Student: The target is a YbaB/EbfC family DNA-binding protein from Deinococcus: MDFQAQVRAAGFPEDVQVTVRPDGGDQVFRAVGHGTGAELRLTAEAVRMYGEGPATAAALTQLRKAVEAGLPPLGADGVAAHLTFLGD

The starting minibinder is: SNSSLRLEKVVRYKDFDLEIYRVFNMDIIPGVAMVYDSKDRSKRIADLMLLKDDKGEYIPLLFPNKDVEGEPLSEEDKEELLKIFVDFMLQ

A model of the two together, with the target as the first chain:
């Protein structure tokens, strides 16, 4: 399943753009829409613990819930919230 | 140092071991499982998860390990592993 299919499965609103970038051994997911945005870091440890598939699904679901709960206005870096998904 | 996962059971299915874990720190994923080759536990064949959707219904998913060569799990194997996992988690 490609990344955008996983994003759709996590239930993000159509007008929210979700991307992923590597950062060292971690992955950072970024969701941006309606003048707000959030990032969520998925650590390499979480990927080892849960597996890449489950960890990605969990991380995207948490990010989607943060977007739906309402985010503060964007900060100077263009992102309103910085979250981390830790494996433990 | 992982307090969010607890190993609940290991089930043998054919030449595979299914390790079933309960997840405590996330309401949306109450359980995960890992499938290993029973003859070589360094080979992690697949990962399973139980996802709780917004309606409170449970959706079992299986993720084959892309780094494993060949197709070690038939479709029947995937269905049976998911059934074993779901039956344990939801009994």
């Amino acid at each position: 399943m490609d990344f955008q299919a996983q994003v759709r499965a996590a239930g993000f609103p159509e007008d929210v753009q979700v991307t992923v970038r590597p950062d060292g051994g971690d992955q950072v997911f970024r969701a941006v829409g309606h003048g707000t945005g959030a990032e969520l870091r998925l650590t390499a440890e979480a990927v080892r613990m849960y597996g890449e598939g489950p960890a990605t699904a969990a991380a995207l679901t948490q990010l989607r819930k943060a977007v739906e709960a309402g985010l503060p206005p964007l900060g100077a870096d263009g992102v309103a919230a910085h979250l981390t998904f830790l494996g433990d | 140092s992982n307090s969010s996962l607890r190993l609940e059971k290991v089930v043998r299915y054919k030449d595979f071991d299914l390790e079933i874990y309960r997840v405590f720190n996330m309401d949306i994923i109450p359980g995960v499982a890992m499938v290993y080759d029973s003859k070589d536990r360094s080979k992690r064949i697949a990962d399973l998860m139980l996802l709780k959707d917004d309606k409170g219904e449970y959706i079992p998913l299986l993720f084959p390990n892309k780094d494993v060569e060949g197709e070690p799990l038939s479709e029947e194997d995937k269905e049976e592993l998911l059934k074993i996992f779901v039956d344990f988690m939801l009994q």

Tutor: Every structure and binding outcome here is computed, not measured.

Student: What does Phe63Leu + Lys66Gly do? The binder's Phe63 rests on target Gly53 and Pro54, and its Lys66 forms a salt bridge with target Glu52.

Tutor: It is predicted to be strongly deleterious, with no reliable binding geometry. Losing both a broad ring and a charge pair is the likely cause.

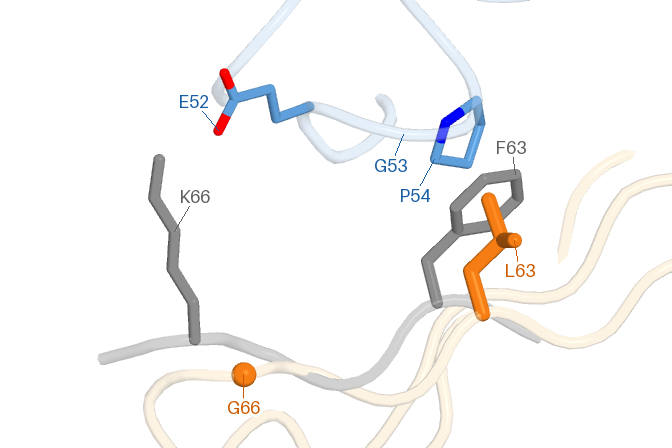
Phe63Leu + Lys66Gly near target Glu52, Gly53 and Pro54, with old side chains gray, new ones orange and target residues blue. Here and below, any dashes link polar atoms that lie close in one sampled model; the text follows the consensus of the predictions, so the two can differ.

Student: And Ser3Asn + Ile28Leu? Ser3 grazes target Asp88, while Ile28 lies against target Thr61 and Lys65.

Tutor: The pair is predicted to be neutral, so the starting design remains the incumbent. Asn3 makes no lasting contact, and Leu28 meets target Ala58 and Thr61. A similar hydrophobic side chain seems to serve equally well there.

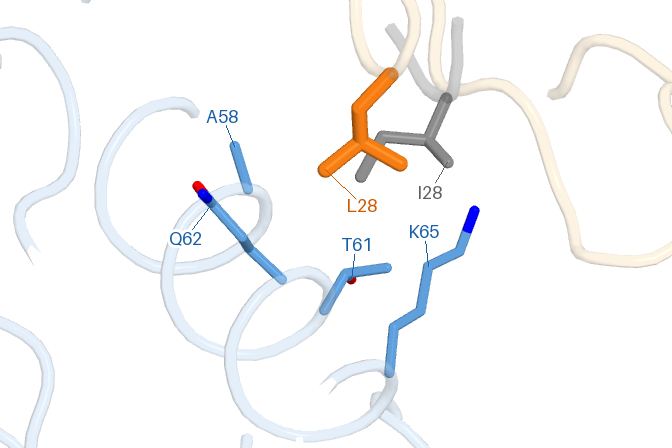
Ile28Leu beside target Ala58, Thr61, Gln62 and Lys65.

Student: What about Asp47Gln + Leu48Phe? Asp47 sits against target Pro54, which Leu48 only brushes.

Tutor: This mutant ranks far worse and cannot be placed on the target with confidence. Both strand residues grow, which may crowd the approach to Pro54.

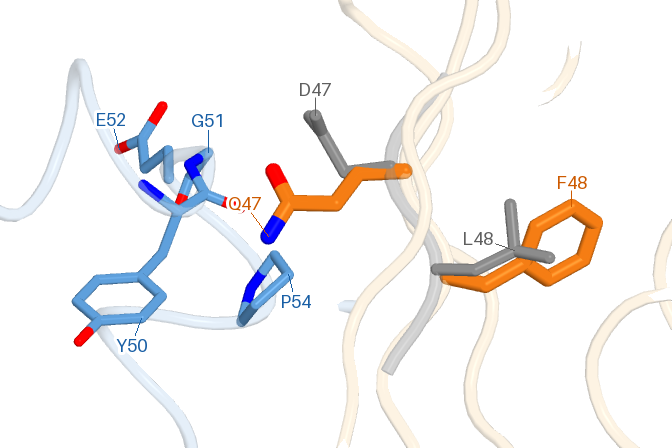
Asp47Gln + Leu48Phe, overlaid on the earlier pose, near target Tyr50, Gly51, Glu52 and Pro54.

Student: Suppose we take Ile28Leu + Asp47Leu, changing the residues that touch target Thr61 and Lys65, and Pro54, respectively.

Tutor: The modelled interaction gets weaker, and its geometry is uncertain. Since Ile28Leu was tolerated in another pairing, suspicion falls on replacing the small, charged Asp47.

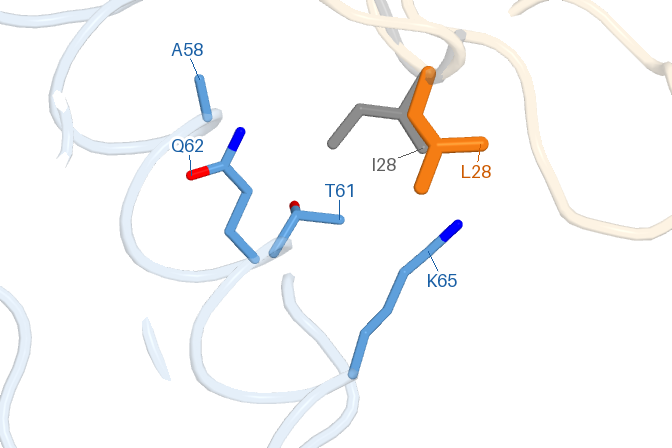
Ile28Leu, overlaid on the earlier pose, near target Ala58, Thr61, Gln62 and Lys65.

Student: How does Ser4Tyr + Val32Phe fare? Ser4 hydrogen-bonds to the backbone of target Gly87, and Val32 leans on target Tyr50.

Tutor: It ranks worse, with no dependable pose. Either aromatic ring may be too large for a site that held a small side chain.

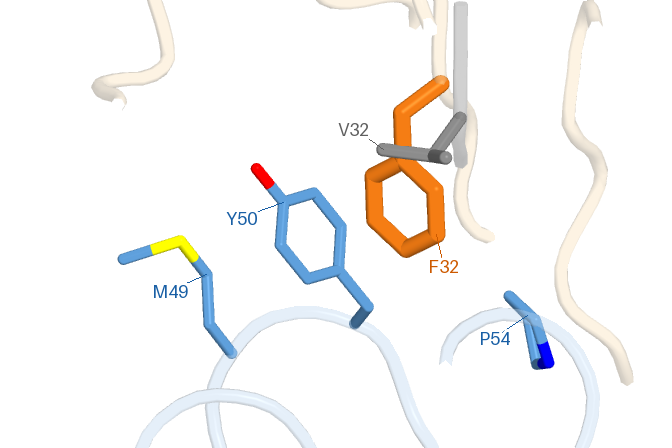
Val32Phe near target Met49, Tyr50 and Pro54.

Student: What about Met34Arg + Leu51Gln? Met34 just reaches target Met49, and Leu51 has no stable contact.

Tutor: This is predicted to be beneficial and becomes the incumbent. Arg34 hydrogen-bonds to the backbone of target Met49, Gln51 hydrogen-bonds to target Thr61, and binder Val23 now meets target Tyr50. Both new side chains offer polar groups that the old ones lacked, which plausibly explains the gain, though their shares cannot be separated.

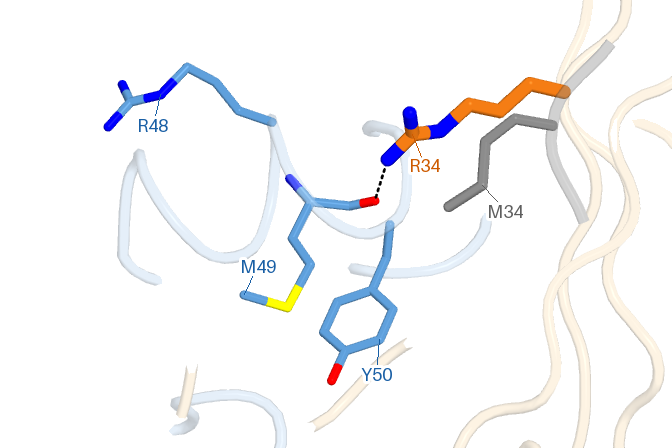
Met34Arg beside target Arg48, Met49 and Tyr50.

Student: Then Val23Ala + Asp47Asn? Val23 has that contact with target Tyr50, and Asp47 still adjoins target Pro54.

Tutor: The modelled interaction gets much weaker, and no convincing pose emerges. Asparagine is close to aspartate in size, so the charge may matter, but trimming Val23 could also be responsible.

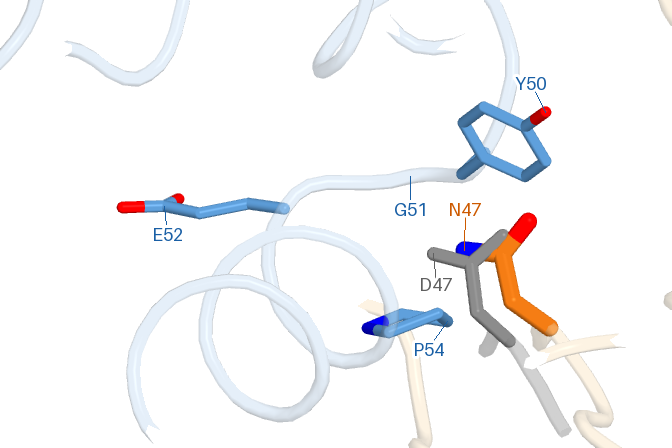
Asp47Asn near target Tyr50, Gly51, Glu52 and Pro54.

Student: What happens with Met26Phe + Tyr58Leu? Met26 lies on target Tyr50 and Phe85, while Tyr58 has no regular partner on the target.

Tutor: The mutant is predicted to bind more tightly, and both changes are carried forward. Phe26 keeps those contacts and adds target Ala58, Leu86 and Gly87. Binder Ser3 gains a hydrogen bond to target Tyr50 and settles against Gly87, while Leu58 stays out of contact. The ring probably fills this largely hydrophobic patch better than methionine, although an indirect effect of Leu58 remains possible.

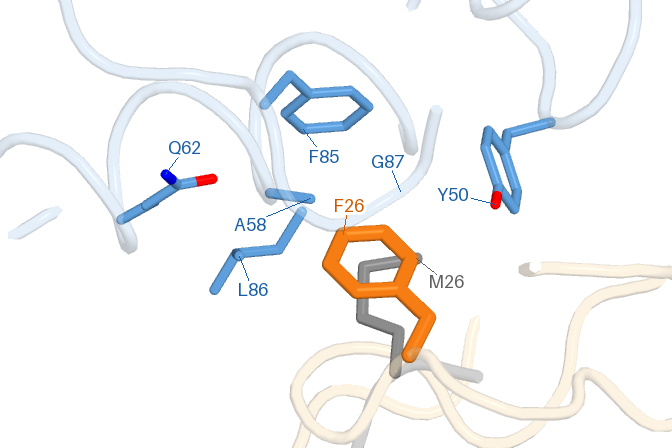
Met26Phe among target Tyr50, Ala58, Gln62, Phe85, Leu86 and Gly87.

Student: And Ser3Pro + Asp27Glu? Ser3 now hydrogen-bonds to target Tyr50 and the Gly87 backbone, and rests on Gly87. Asp27 makes no lasting contact.

Tutor: It ranks far below the incumbent. Pro3 touches target Leu86 instead, Glu27 finds no partner, and the binder's Met49 loses target Ala57. Proline cannot donate hydrogen bonds, which may contribute here, but this pairing does not isolate its effect.

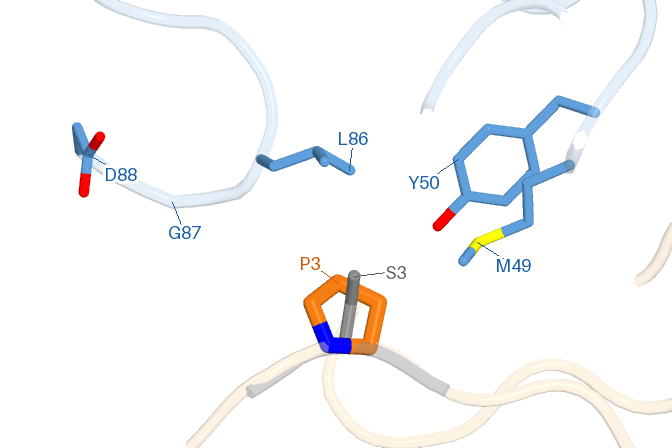
Ser3Pro near target Met49, Tyr50, Leu86, Gly87 and Asp88.

Student: What of Arg44Thr + Phe63Leu? In this incumbent, Arg44 skims the target from Arg48 to Gly51, and Phe63 covers target Gly53 and Pro54.

Tutor: The prediction is strongly deleterious, with no trustworthy pose. Phe63Leu again appears in a large loss, suggesting that its flat ring suits the surface exposed by glycine and proline. Shortening Arg44 may add to the damage.

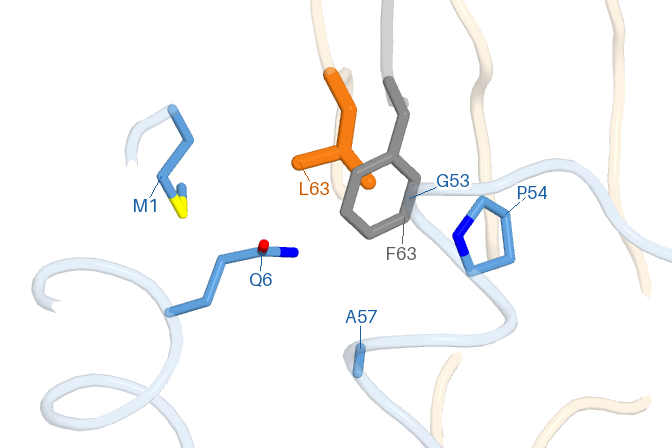
Phe63Leu near target Met1, Gln6, Gly53, Pro54 and Ala57.

Student: How about Ile28Arg + Asp54Glu? Ile28 now contacts target Ala58, Thr61 and Gln62. Asp54 pairs with target Arg64 but also lies near the like-charged Glu68.

Tutor: This mutant is predicted to bind much more weakly. Glu54 keeps the salt bridge, but Arg28 sits close to the target's positive Arg64 and Lys65, and binder Ser3 loses its hold on Tyr50 and Gly87. Repulsion in place of hydrophobic packing is the likeliest explanation.

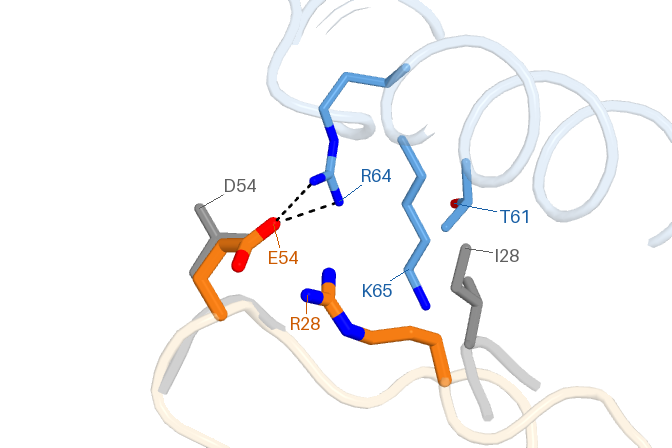
Ile28Arg + Asp54Glu, with the old binder overlaid on the new pose, near target Thr61, Arg64 and Lys65.

Student: What does Leu5Phe + Asp47Phe give? Leu5 nestles against target Met49 and Tyr50, and Asp47 against target Pro54.

Tutor: A much worse ranking, and no settled placement. The rings may not fit. Every replacement of Asp47 so far has come with an uncertain pose, though always alongside another change.

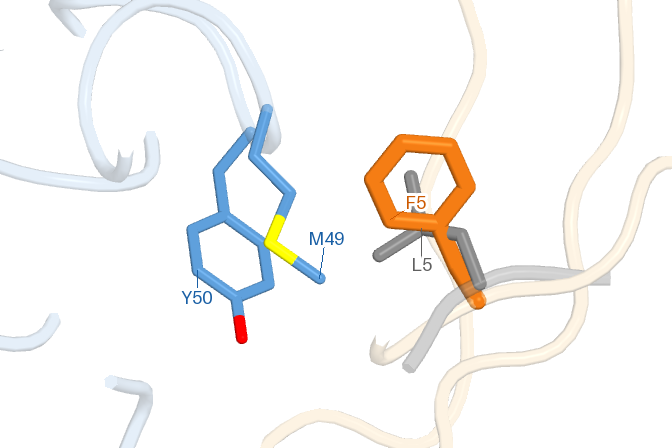
Leu5Phe, overlaid on the earlier pose, beside target Met49 and Tyr50.

Student: And Phe63Ile + Lys66Glu, at the ring on target Gly53 and Pro54 and the salt bridge to target Glu52?

Tutor: It is predicted to be highly deleterious, again without a reliable pose. Glu66 would face a like charge, and isoleucine probably cannot reproduce the ring's flat contact.

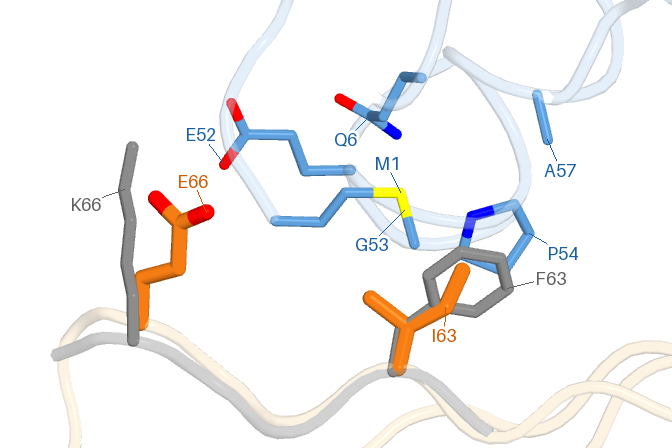
Phe63Ile + Lys66Glu, overlaid on the earlier pose, near target Glu52, Gly53, Pro54 and Ala57.

Student: What about Leu48Phe + Lys66Gly? Leu48 only grazes target Pro54, and Lys66 pairs with target Glu52.

Tutor: The modelled interaction weakens sharply. Phe48 still only grazes Pro54, and Gly66 contacts nothing consistently. Binder Phe63 picks up target Ala57 as binder Met49 loses it, and Ser3 and Phe26 no longer rest on target Gly87. The missing salt bridge is a plausible cause, but Phe48 has also appeared in an earlier loss.

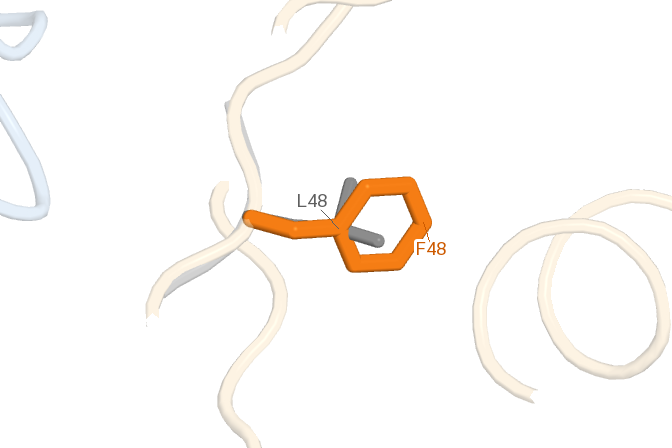
Leu48Phe, with no target residue close enough to be drawn.

Student: Suppose the pair is Leu5Tyr + Leu48Phe, with Leu5 on target Met49 and Tyr50, and Leu48 at the edge of Pro54.

Tutor: That ranks far worse. Tyr5 keeps Met49 but loses Tyr50, and Phe48 adds nothing. Binder Tyr21 and Arg34 gain packing against target Met49, and Val32 against Tyr50, yet Ser3 loses its hydrogen bonds. The larger rings may shift the binder, trading useful contacts for poorer ones.

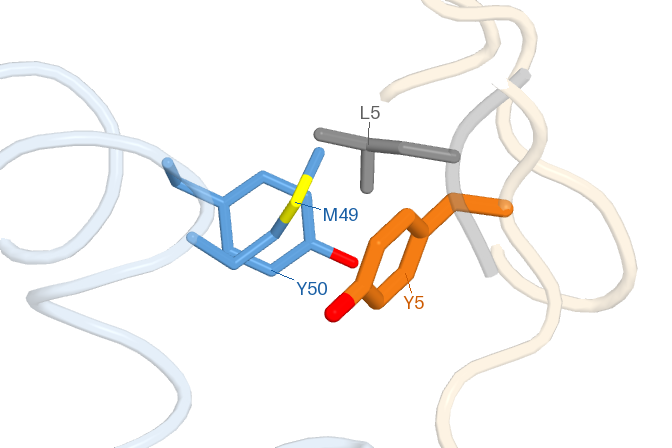
Leu5Tyr beside target Met49 and Tyr50.

Student: What about Arg6Glu + Leu61Lys? Neither of these strand residues has a steady contact with the target.

Tutor: The mutant ranks better and takes over as the incumbent. Neither new residue engages the target, and binder Val23 loses its contact with Tyr50. The contacts do not explain this gain.

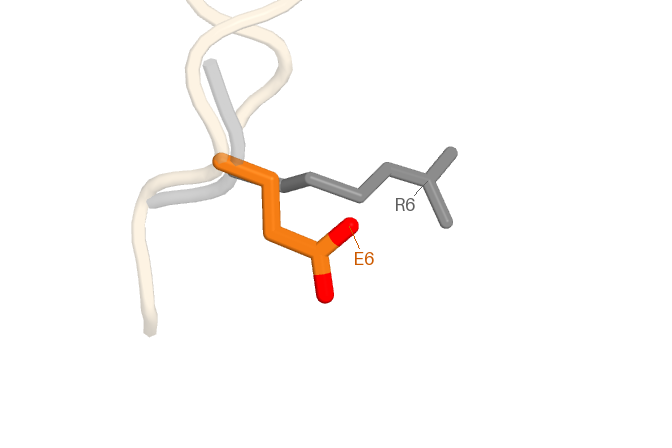
Arg6Glu, with no target residue near enough to be shown.

Student: And Ser3Pro + Lys83Asn? Ser3 now rests on target Gly87 and hydrogen-bonds to its backbone. Lys83, in the binder's helix, has no stable target contact.

Tutor: The ranking is about the same, so the incumbent stays. Pro3 lies against target Gly87 and Asp88, and Asn83 makes no contact. Packing may compensate for the hydrogen bond, so serine does not seem essential here.

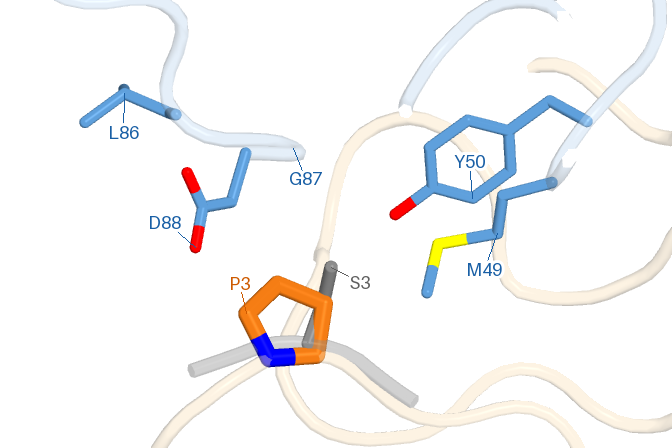
Ser3Pro beside target Leu86, Gly87 and Asp88.

Student: How does Asn25Tyr + Arg44Lys compare? Asn25 brushes target Leu86, and Arg44 hydrogen-bonds to the backbone of target Arg48.

Tutor: It is predicted to bind more weakly. Tyr25 finds no steady partner, and Lys44 merely skims target Gly51. Binder Val23 regains Tyr50, but Phe26 loses target Ala58 and binder Met49 loses Ala57. Lysine preserves the charge, so arginine's reach and hydrogen bonding may matter, unless Tyr25 is responsible.

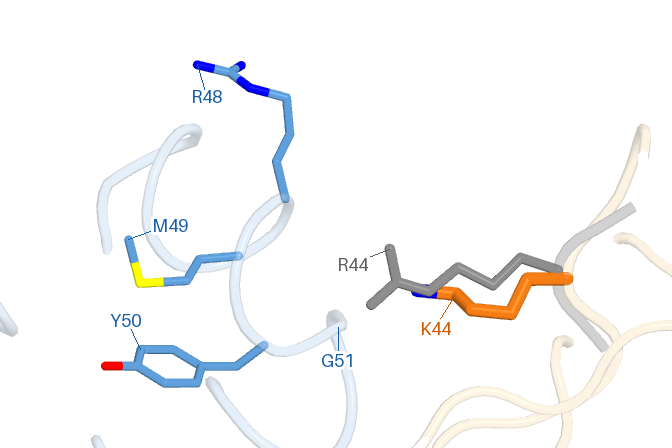
Arg44Lys near target Arg48, Met49, Tyr50 and Gly51.

Student: What about Ser3Pro + Glu8Val? Ser3 has its hold on target Gly87, while Glu8 has no lasting target contact.

Tutor: This is predicted to be strongly deleterious. Pro3 only skirts target Met49, Tyr50 and Leu86, and Val8 makes no contact. Binder Val23 regains Tyr50, but Phe26 loses Gly87 and binder Met49 loses Ala57. Because Ser3Pro was neutral with Lys83Asn, Val8 or the combination is the likelier cause, by a route the contacts leave unclear.

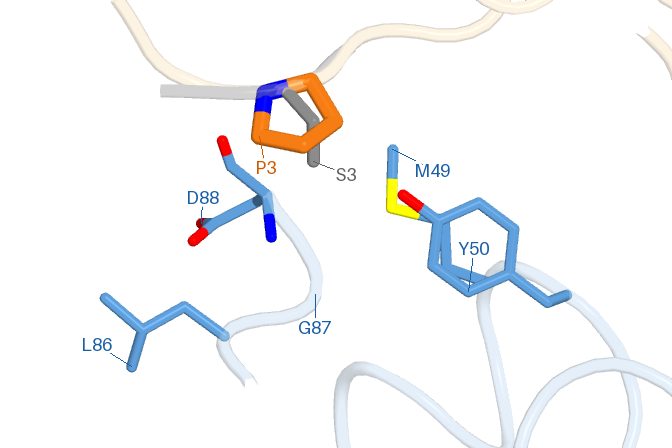
Ser3Pro near target Met49, Tyr50, Leu86, Gly87 and Asp88.

Student: Which design is best overall?

Tutor: The one carrying Arg6Glu + Met26Phe + Met34Arg + Leu51Gln + Tyr58Leu + Leu61Lys. It ranks far better than the start, and its predicted interface is confident.

Its sequence is: SNSSLELEKVVRYKDFDLEIYRVFNFDIIPGVARVYDSKDRSKRIADLMLQKDDKGELIPKLFPNKDVEGEPLSEEDKEELLKIFVDFMLQ

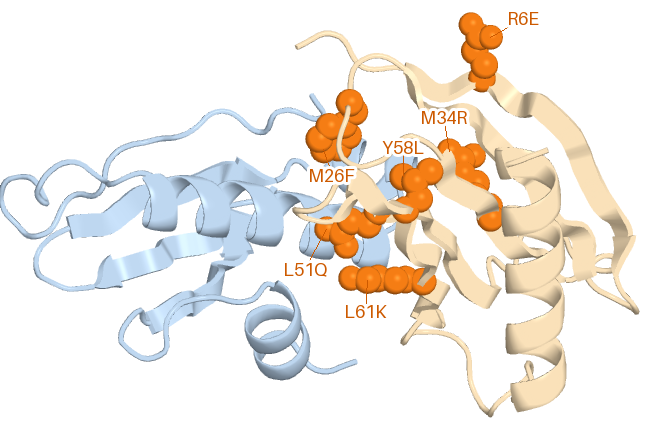
The final complex, with the target pale blue, the binder pale orange and side chains that differ from the start as orange spheres.

Student: So what does this target want from a binder?

Tutor: The predictions favor well-fitted hydrophobic contacts bordered by polar ones, with the caution that every change was paired with another. Binder Phe26 spreads an aromatic ring across target Tyr50, Ala58 and Phe85 to Gly87, and Leu5 supplies an aliphatic contact with target Met49 and Tyr50. Around target Gly53 and Pro54, the favored arrangement is a ring at binder position 63, with the small, acidic Asp47 and the binder's Met49 also touching Pro54. Position 28 suits isoleucine or leucine against target Ala58 and Thr61.

For polar contacts, they favor the long donors Arg34 and Arg44 reaching the backbone of target Met49 and Arg48, and Gln51 bonding to target Thr61. Binder Lys66 complements target Glu52, and Asp54 complements target Arg64. The binder's first residues hydrogen-bond to the target's tail from Leu86 to Asp88.

They disfavor a positive charge at binder position 28, loss of the ring at 63 or the positive charge at 66, replacement of Asp47 or Arg44, and aromatic bulk at 5 or 48, and possibly at 4 or 32. Proline at 3 is risky, being tolerated in only one pairing.